Student: A tyrosine at the end of a helix stands out in this site on the transcription factor TFIIB cyclin-like domain-containing protein from an unclassified Thermoproteus.

The target is: MDAPGYILNTSIKVLESIDKRKIQGKNPRVVAGTIFYLVSNRYGLSYDKNNIAKRLNISKLSIRDTAVYLKKICKELR

The starting nanobody, numbered sequentially along its chain, is: QVQLQESGGGLVQAGGSLRLSCAASAAISSSYFVGWYRQAPGKERAAAAAADGGTSYNAADSVKGRFTISRDNAKNTVYLQMNSLKPEDTAVYYCAAGEVGRLGPQYWGQGTQVTVSS

Here is the predicted structure of the unmutated complex.
Amino acid sequence: MDAPGYILNTSIKVLESIDKRKIQGKNPRVVAGTIFYLVSNRYGLSYDKNNIAKRLNISKLSIRDTAVYLKKICKELR
Amino acid sequence: QVQLQESGGGLVQAGGSLRLSCAASAAISSSYFVGWYRQAPGKERAAAAAADGGTSYNAADSVKGRFTISRDNAKNTVYLQMNSLKPEDTAVYYCAAGEVGRLGPQYWGQGTQVTVSS
């Protein structure tokens, strides 16, 4: 994805901070895409979930559901 | 603590240009995120332009390269050049800055009104 560096760098830091045991068994592309979506929103950018889903070959519903889950397990994402 | 102060807003005719300034009370690292946000009546605040280090971004399709962000580190000032202004650009414009790697900007200005008349 051709995204701003400040979004990508922040997304990587968020991913590294998550307890890997709590995301074990989840599709890594879904986790990464969901973090990117949430971080982009925090910086006032409105990336379309459909576009993220298409670029990563994942479903829009899995992004929505994973966002709810990640917010439960990671305080910074709330 | 860094304080941000916007200036340069005002009333301008459609098709005109305006340059907003954002003065910082202390030096902001050249690697920091800086951005301009706008909030139109009845809408949520949204990004208009942004930069990290030396790379600048248009944050919304609606501005389509009409807005250019720049910074003068010697003056601790960030600028937003707005060209080909349209009535839909009418909003309160906010300057924001912060450390990359945090969830959103940490420092905000109080806003400056830009009104574009037909």

How does the nanobody meet that tyrosine?

Tutor: That is the target's Y43, contacted by binder F33, Y37 and P105. Target Y6, on another helix, meets binder F33, A50, D52, Y57 and V100. All structures and outcomes here come from a prediction model, with no binding measured. Each candidate mutates the nanobody and is compared with the template, the best design so far.

Student: What does E99→S do in CDR3?

Tutor: E99 only grazes target Y43. The candidate scores below the template and has no reliable pose, which so faint a contact does not explain.

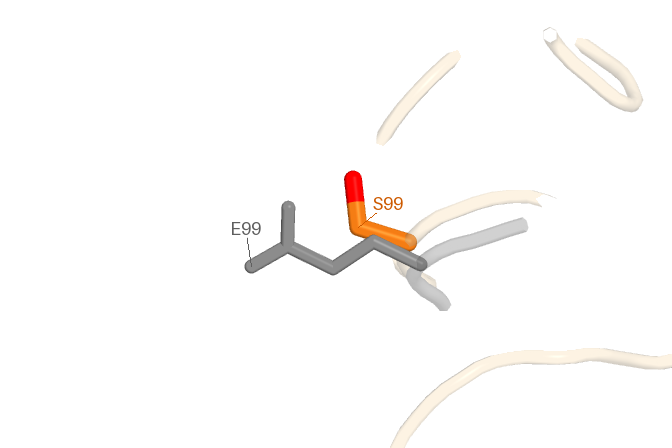
E99→S, with no target residue near enough to draw; close-ups show old side chains in gray, new ones in orange and target residues in blue. The close-ups each come from a single predicted structure, whose polar contacts are dashed; the text counts only contacts that most of the models share.

Student: And Y57→L/G101→T/R102→Y?

Tutor: In CDR2, Y57 lies against target P4 and Y6 and hydrogen-bonds to the G5 backbone. The backbones of CDR3's G101 and R102 bond to target T10 and Y43. Predicted binding is weaker, and the pose uncertain. Leucine cannot make tyrosine's side-chain hydrogen bond, though any of the mutations could be responsible.

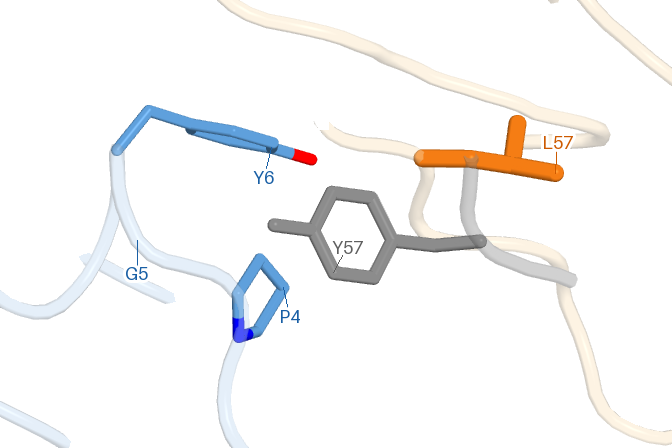
Y57→L beside target P4, G5 and Y6.

Student: How about F33→R/D52→V/R102→Q?

Tutor: CDR1's F33 touches both target tyrosines, CDR2's D52 bonds to the target backbone at G5 and Y6, and R102 has its backbone bond to Y43. This is predicted to bind worse, with no dependable placement. Putting a charge between aromatic rings and removing a hydrogen-bond acceptor are both plausible costs.

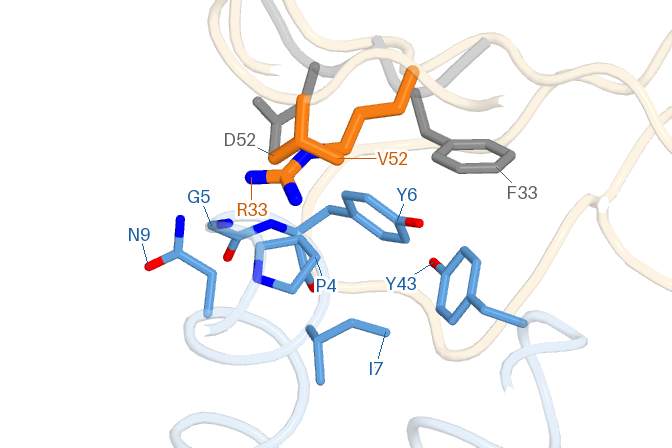
D52→V and F33→R, overlaid on the template's pose, near target G5, Y6 and Y43.

Student: What about G98→A?

Tutor: G98, in CDR3, has no steady target contact. The mutation is expected to enhance affinity, so it enters the template. A98 rests against target Y43, suggesting that its methyl group fills a small gap. CDR2 gains contacts with target L45 and Y47, although binder A47 loses its backbone bond to G44, A50 its contact with Y6, and D52 its bond to G5.

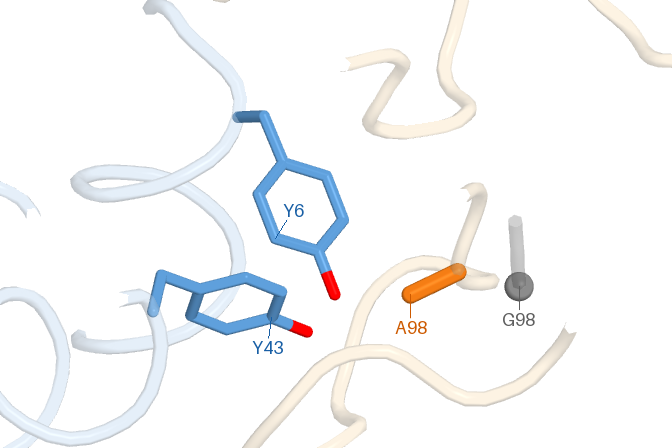
G98→A with target Y6 and Y43.

Student: Where does F33→I/V100→L/G104→R lead?

Tutor: F33 spans the target tyrosines, V100 contacts target Y6, N9 and K13, and G104's backbone bonds to Y43. The candidate scores far below the template and cannot be placed with confidence. Losing the ring or crowding CDR3 might be the cause.

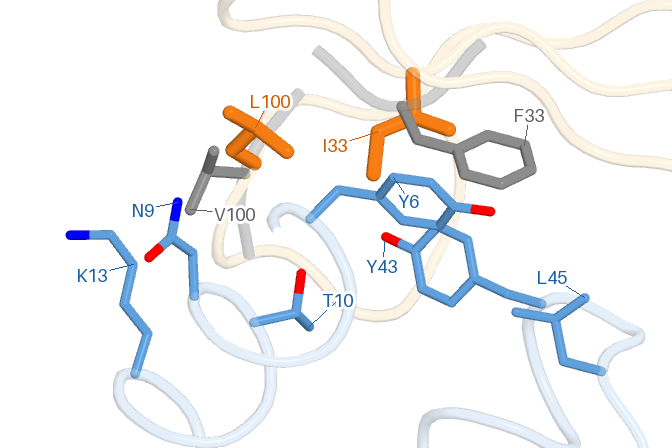
V100→L and F33→I near target Y6, N9, K13 and Y43.

Student: And F33→L alone?

Tutor: It replaces the ring touching target Y6 and Y43. Predicted binding is much weaker, with no trustworthy pose. In this template, the smaller leucine may leave too little surface against the tyrosines.

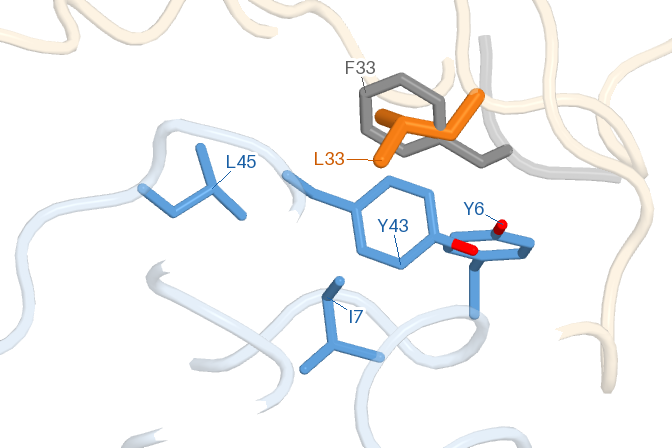
F33→L among target Y6, I7, Y43 and L45.

Student: What happens with S56→G/N58→Y/E99→S?

Tutor: CDR2's S56 and N58 have no lasting target contacts, while E99's backbone now bonds to target Y6. The candidate is predicted to bind better and becomes the template. Y58 lies against target P4, L45, S46 and Y47 and hydrogen-bonds to the S46 backbone, taking over the L45 and Y47 contacts from binder Y57, which now bonds to target D2. G56 skims target D2 to P4, and S99 keeps the bond to Y6. A large ring with a hydroxyl plausibly suits these loops, but Y58's share of the gain is not isolated.

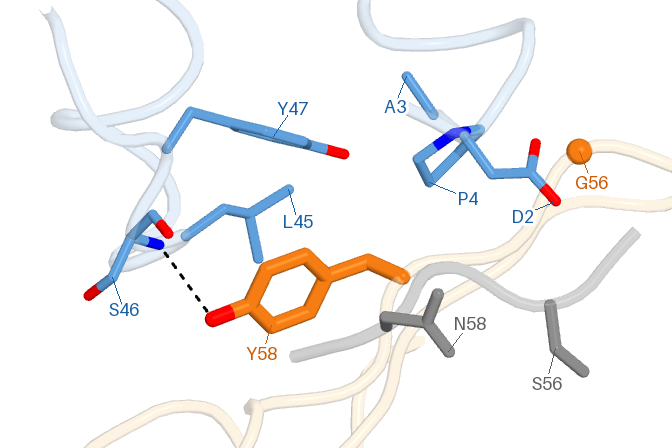
N58→Y and S56→G, with the old binder overlaid on the new pose, near target P4, L45, S46 and Y47.

Student: How does Y32→L/V100→I/P105→Q fare?

Tutor: CDR1's Y32 brushes target Y6, V100 brushes Y6 and K13, and CDR3's P105 sits against Y43. The set is expected to reduce affinity sharply, and its pose is unresolved. Polar glutamine may be a poor partner for Y43's ring, though the other mutations could matter too.

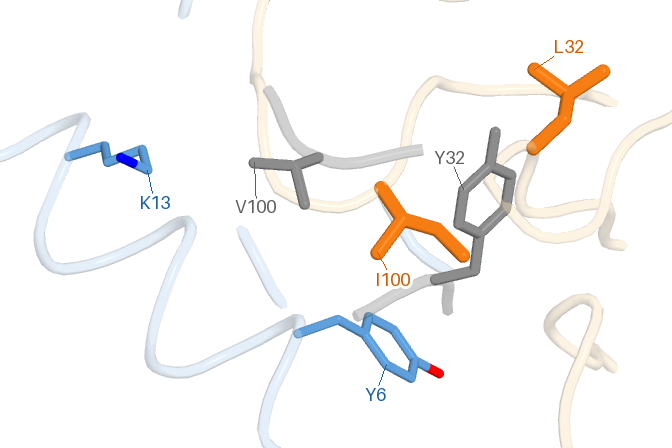
V100→I and Y32→L near target Y6 and K13.

Student: And V100→P?

Tutor: V100 has only those light contacts with target Y6 and K13. The candidate scores about level with the template, which stays. Proline still grazes Y6, so valine's side chain probably contributes little here.

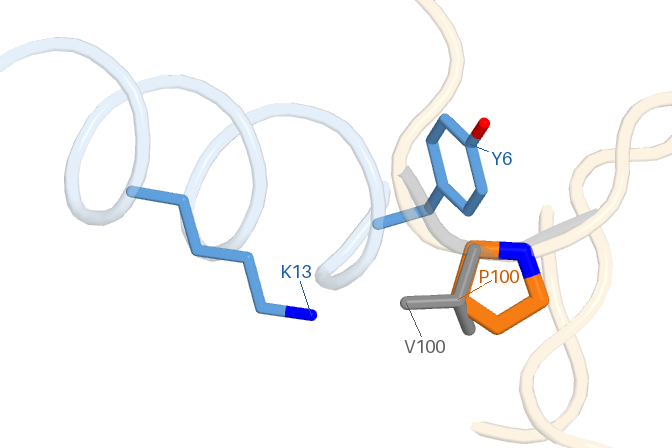
V100→P beside target Y6 and K13.

Student: What of G56→L/S99→G/R102→H?

Tutor: G56 skims target D2 to P4, and the backbones of S99 and R102 bond to target Y6 and Y43, respectively. This is predicted to bind much worse. Both bonds survive, and H102 adds one to Y6, but L56 has no steady contact. Binder F33 loses target I7 and L45, and D52 stops resting against Y6. Lost packing may outweigh the added bonding.

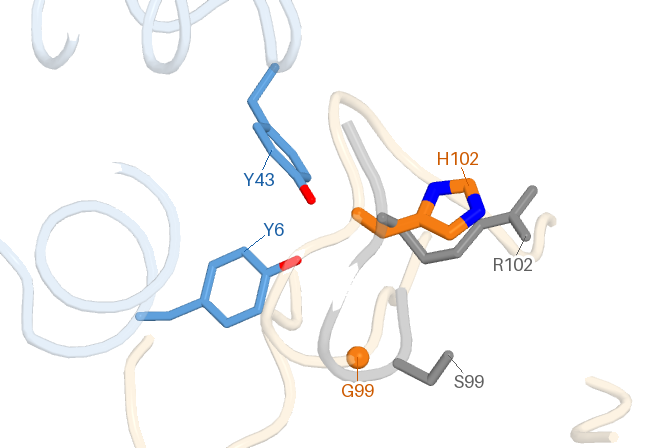
R102→H and S99→G with target Y6 and Y43.

Student: What does G104→M do by itself?

Tutor: G104 bonds to target Y43 through its backbone. Predicted binding is far weaker, and no clear pose emerges. A long side chain may not fit where the loop runs so close to the target.

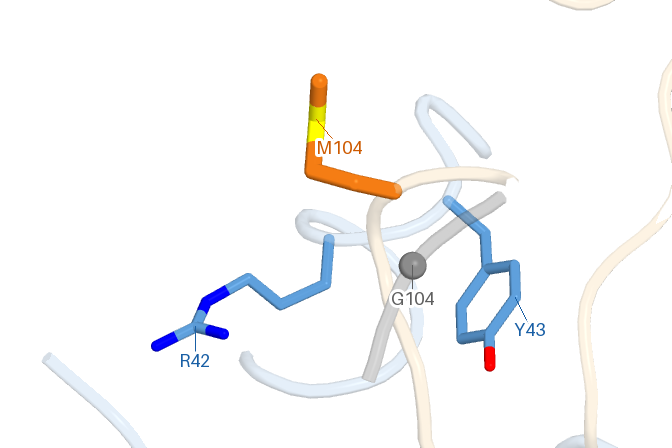
G104→M, overlaid on the template's pose, beside target R42 and Y43.

Student: And F33→Y/G104→N/P105→L?

Tutor: F33 contacts target Y6, I7, Y43 and L45, while G104 and P105 both engage Y43. Predicted binding is essentially unchanged, so the template stays. Y33 loses only L45, N104 keeps the backbone bond, and L105 still meets Y43. Glycine is apparently not essential at 104, at least in this combination.

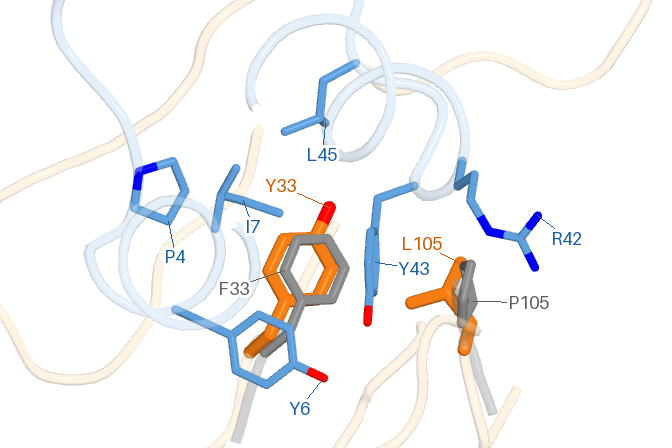
F33→Y and P105→L near target Y6, I7, Y43 and L45.

Student: How about Y32→W/F33→L/P105→I?

Tutor: Y32 grazes target Y6, F33 covers Y6, I7, Y43 and L45, and P105 rests on Y43. The candidate scores above the template and replaces it. W32 still only grazes Y6, L33 contacts P4 and both tyrosines, and I105 meets Y43, as binder A98 and L103 now do too. F33→L alone scored far below an earlier template, so its effect seems to depend on its surroundings. The set may fit more snugly around Y43, but no single mutation can take the credit.

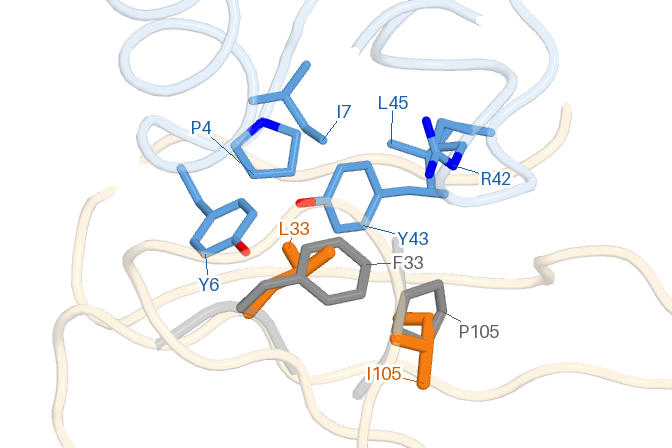
F33→L and P105→I near target P4, Y6, R42 and Y43.

Student: What comes of S31→G/G56→R/L103→I?

Tutor: CDR1's S31 brushes target Y6, G56 skims D2 to P4, and CDR3's L103 lies against target R42, Y43 and E76. These are expected to reduce affinity. G31 still brushes Y6, R56 bonds to the target's A3 backbone, and I103 adds T10. However, binder Y57 loses target D2 and binder A47 loses L45, perhaps because bulk at 56 displaces CDR2.

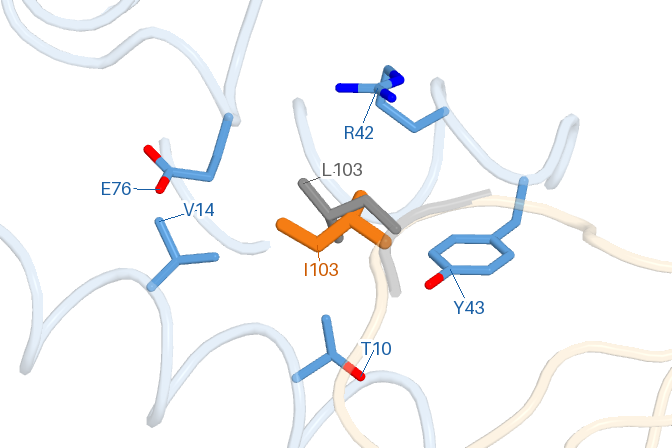
L103→I among target T10, R42, Y43 and E76.

Student: And L33→F/L103→I/I105→L?

Tutor: All three touch target Y43, with L33 also reaching P4 and Y6, and L103 reaching R42 and E76. Predicted binding is weaker. F33 adds target I7 and L45, I103 adds T10, and L105 keeps Y43. Yet binder A47 loses G44 and L45, and A98 loses Y43, suggesting that the altered shapes unseat their neighbors.

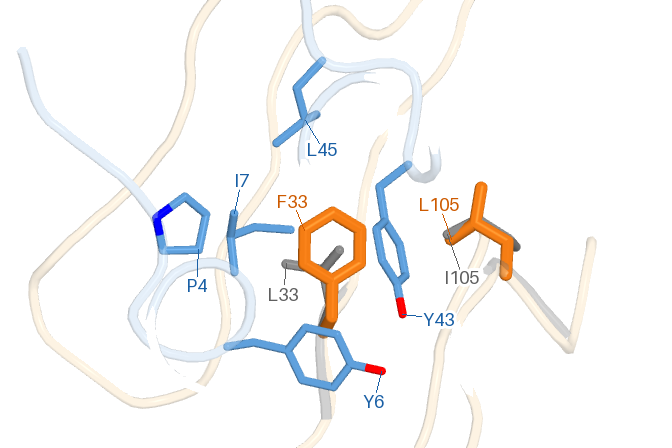
L33→F and I105→L near target Y6, I7, Y43 and L45.

Student: What about T55→S?

Tutor: T55, in CDR2, makes glancing contact with target D2. Expected affinity is about the same, and the template is kept. S55 has no steady contact, and binder R102 loses its bond to Y43, so neither interaction seems decisive.

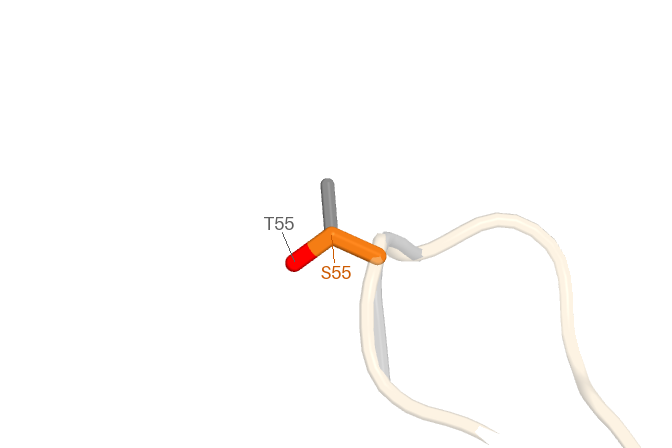
T55→S, with no target residue close enough to draw.

Student: And L33→R/G56→E/Y57→W?

Tutor: L33 sits against target P4, Y6 and Y43, G56 skims D2 to P4, and Y57 contacts D2 and bonds to it through the backbone. The candidate is predicted to bind far worse, without a credible pose. Arginine in a nonpolar patch, glutamate near acidic D2 and tryptophan's bulk could each contribute.

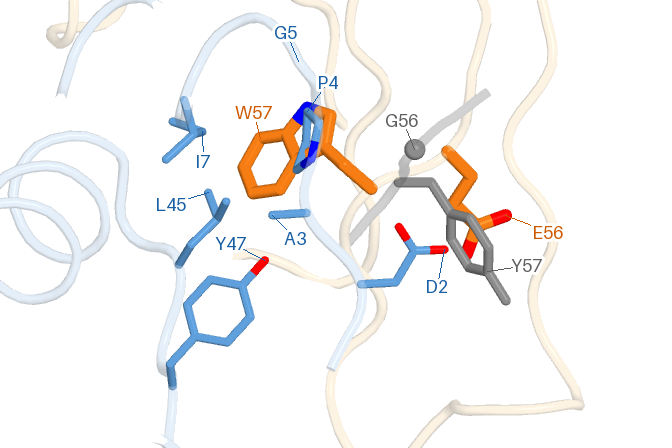
Y57→W and G56→E, overlaid on the template's pose, near target D2, A3, P4 and Y47.

Student: Which design comes out best overall?

Tutor: The one carrying Y32→W/F33→L/S56→G/N58→Y/G98→A/E99→S/P105→I. It scores far above the start, and its predicted interface is confident.

Its sequence is: QVQLQESGGGLVQAGGSLRLSCAASAAISSSWLVGWYRQAPGKERAAAAAADGGTGYYAADSVKGRFTISRDNAKNTVYLQMNSLKPEDTAVYYCAAASVGRLGIQYWGQGTQVTVSS

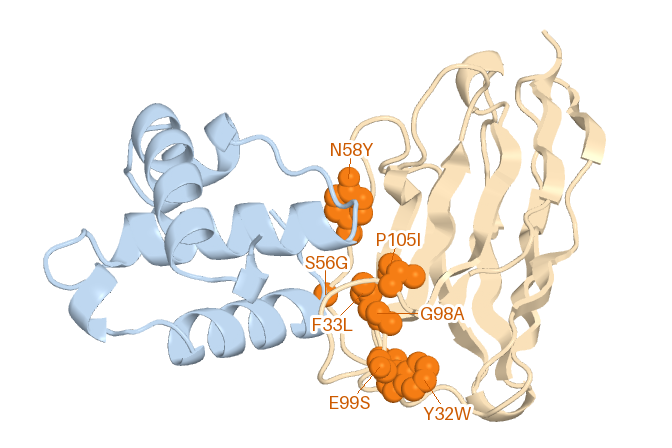
The final complex, with the target pale blue, the binder pale orange and side chains that differ from the start as orange spheres.

Student: So what does this target want from a binder?

Tutor: The predictions favor closely fitted, mostly nonpolar side chains around target Y43 and Y6: alanine at binder 98, the only gain from a lone mutation, with leucine at 33 and 103 and isoleucine at 105. Position 33 takes an aromatic ring or leucine, depending on context. The modelled interface also uses tyrosine at 58 against target P4 and L45 to Y47, and hydrogen bonds from binder Y37 and D52 to the target backbone. The binder's own backbone bonds to the target at 47, 57, 99, 102 and 104.

The predictions disfavor methionine at 104. Arginine at 33 or 104, large residues at 56 and isoleucine at 103 also look best avoided, though they appear only alongside other mutations. Added contacts are no guarantee of stronger predicted binding when the packing around them loosens.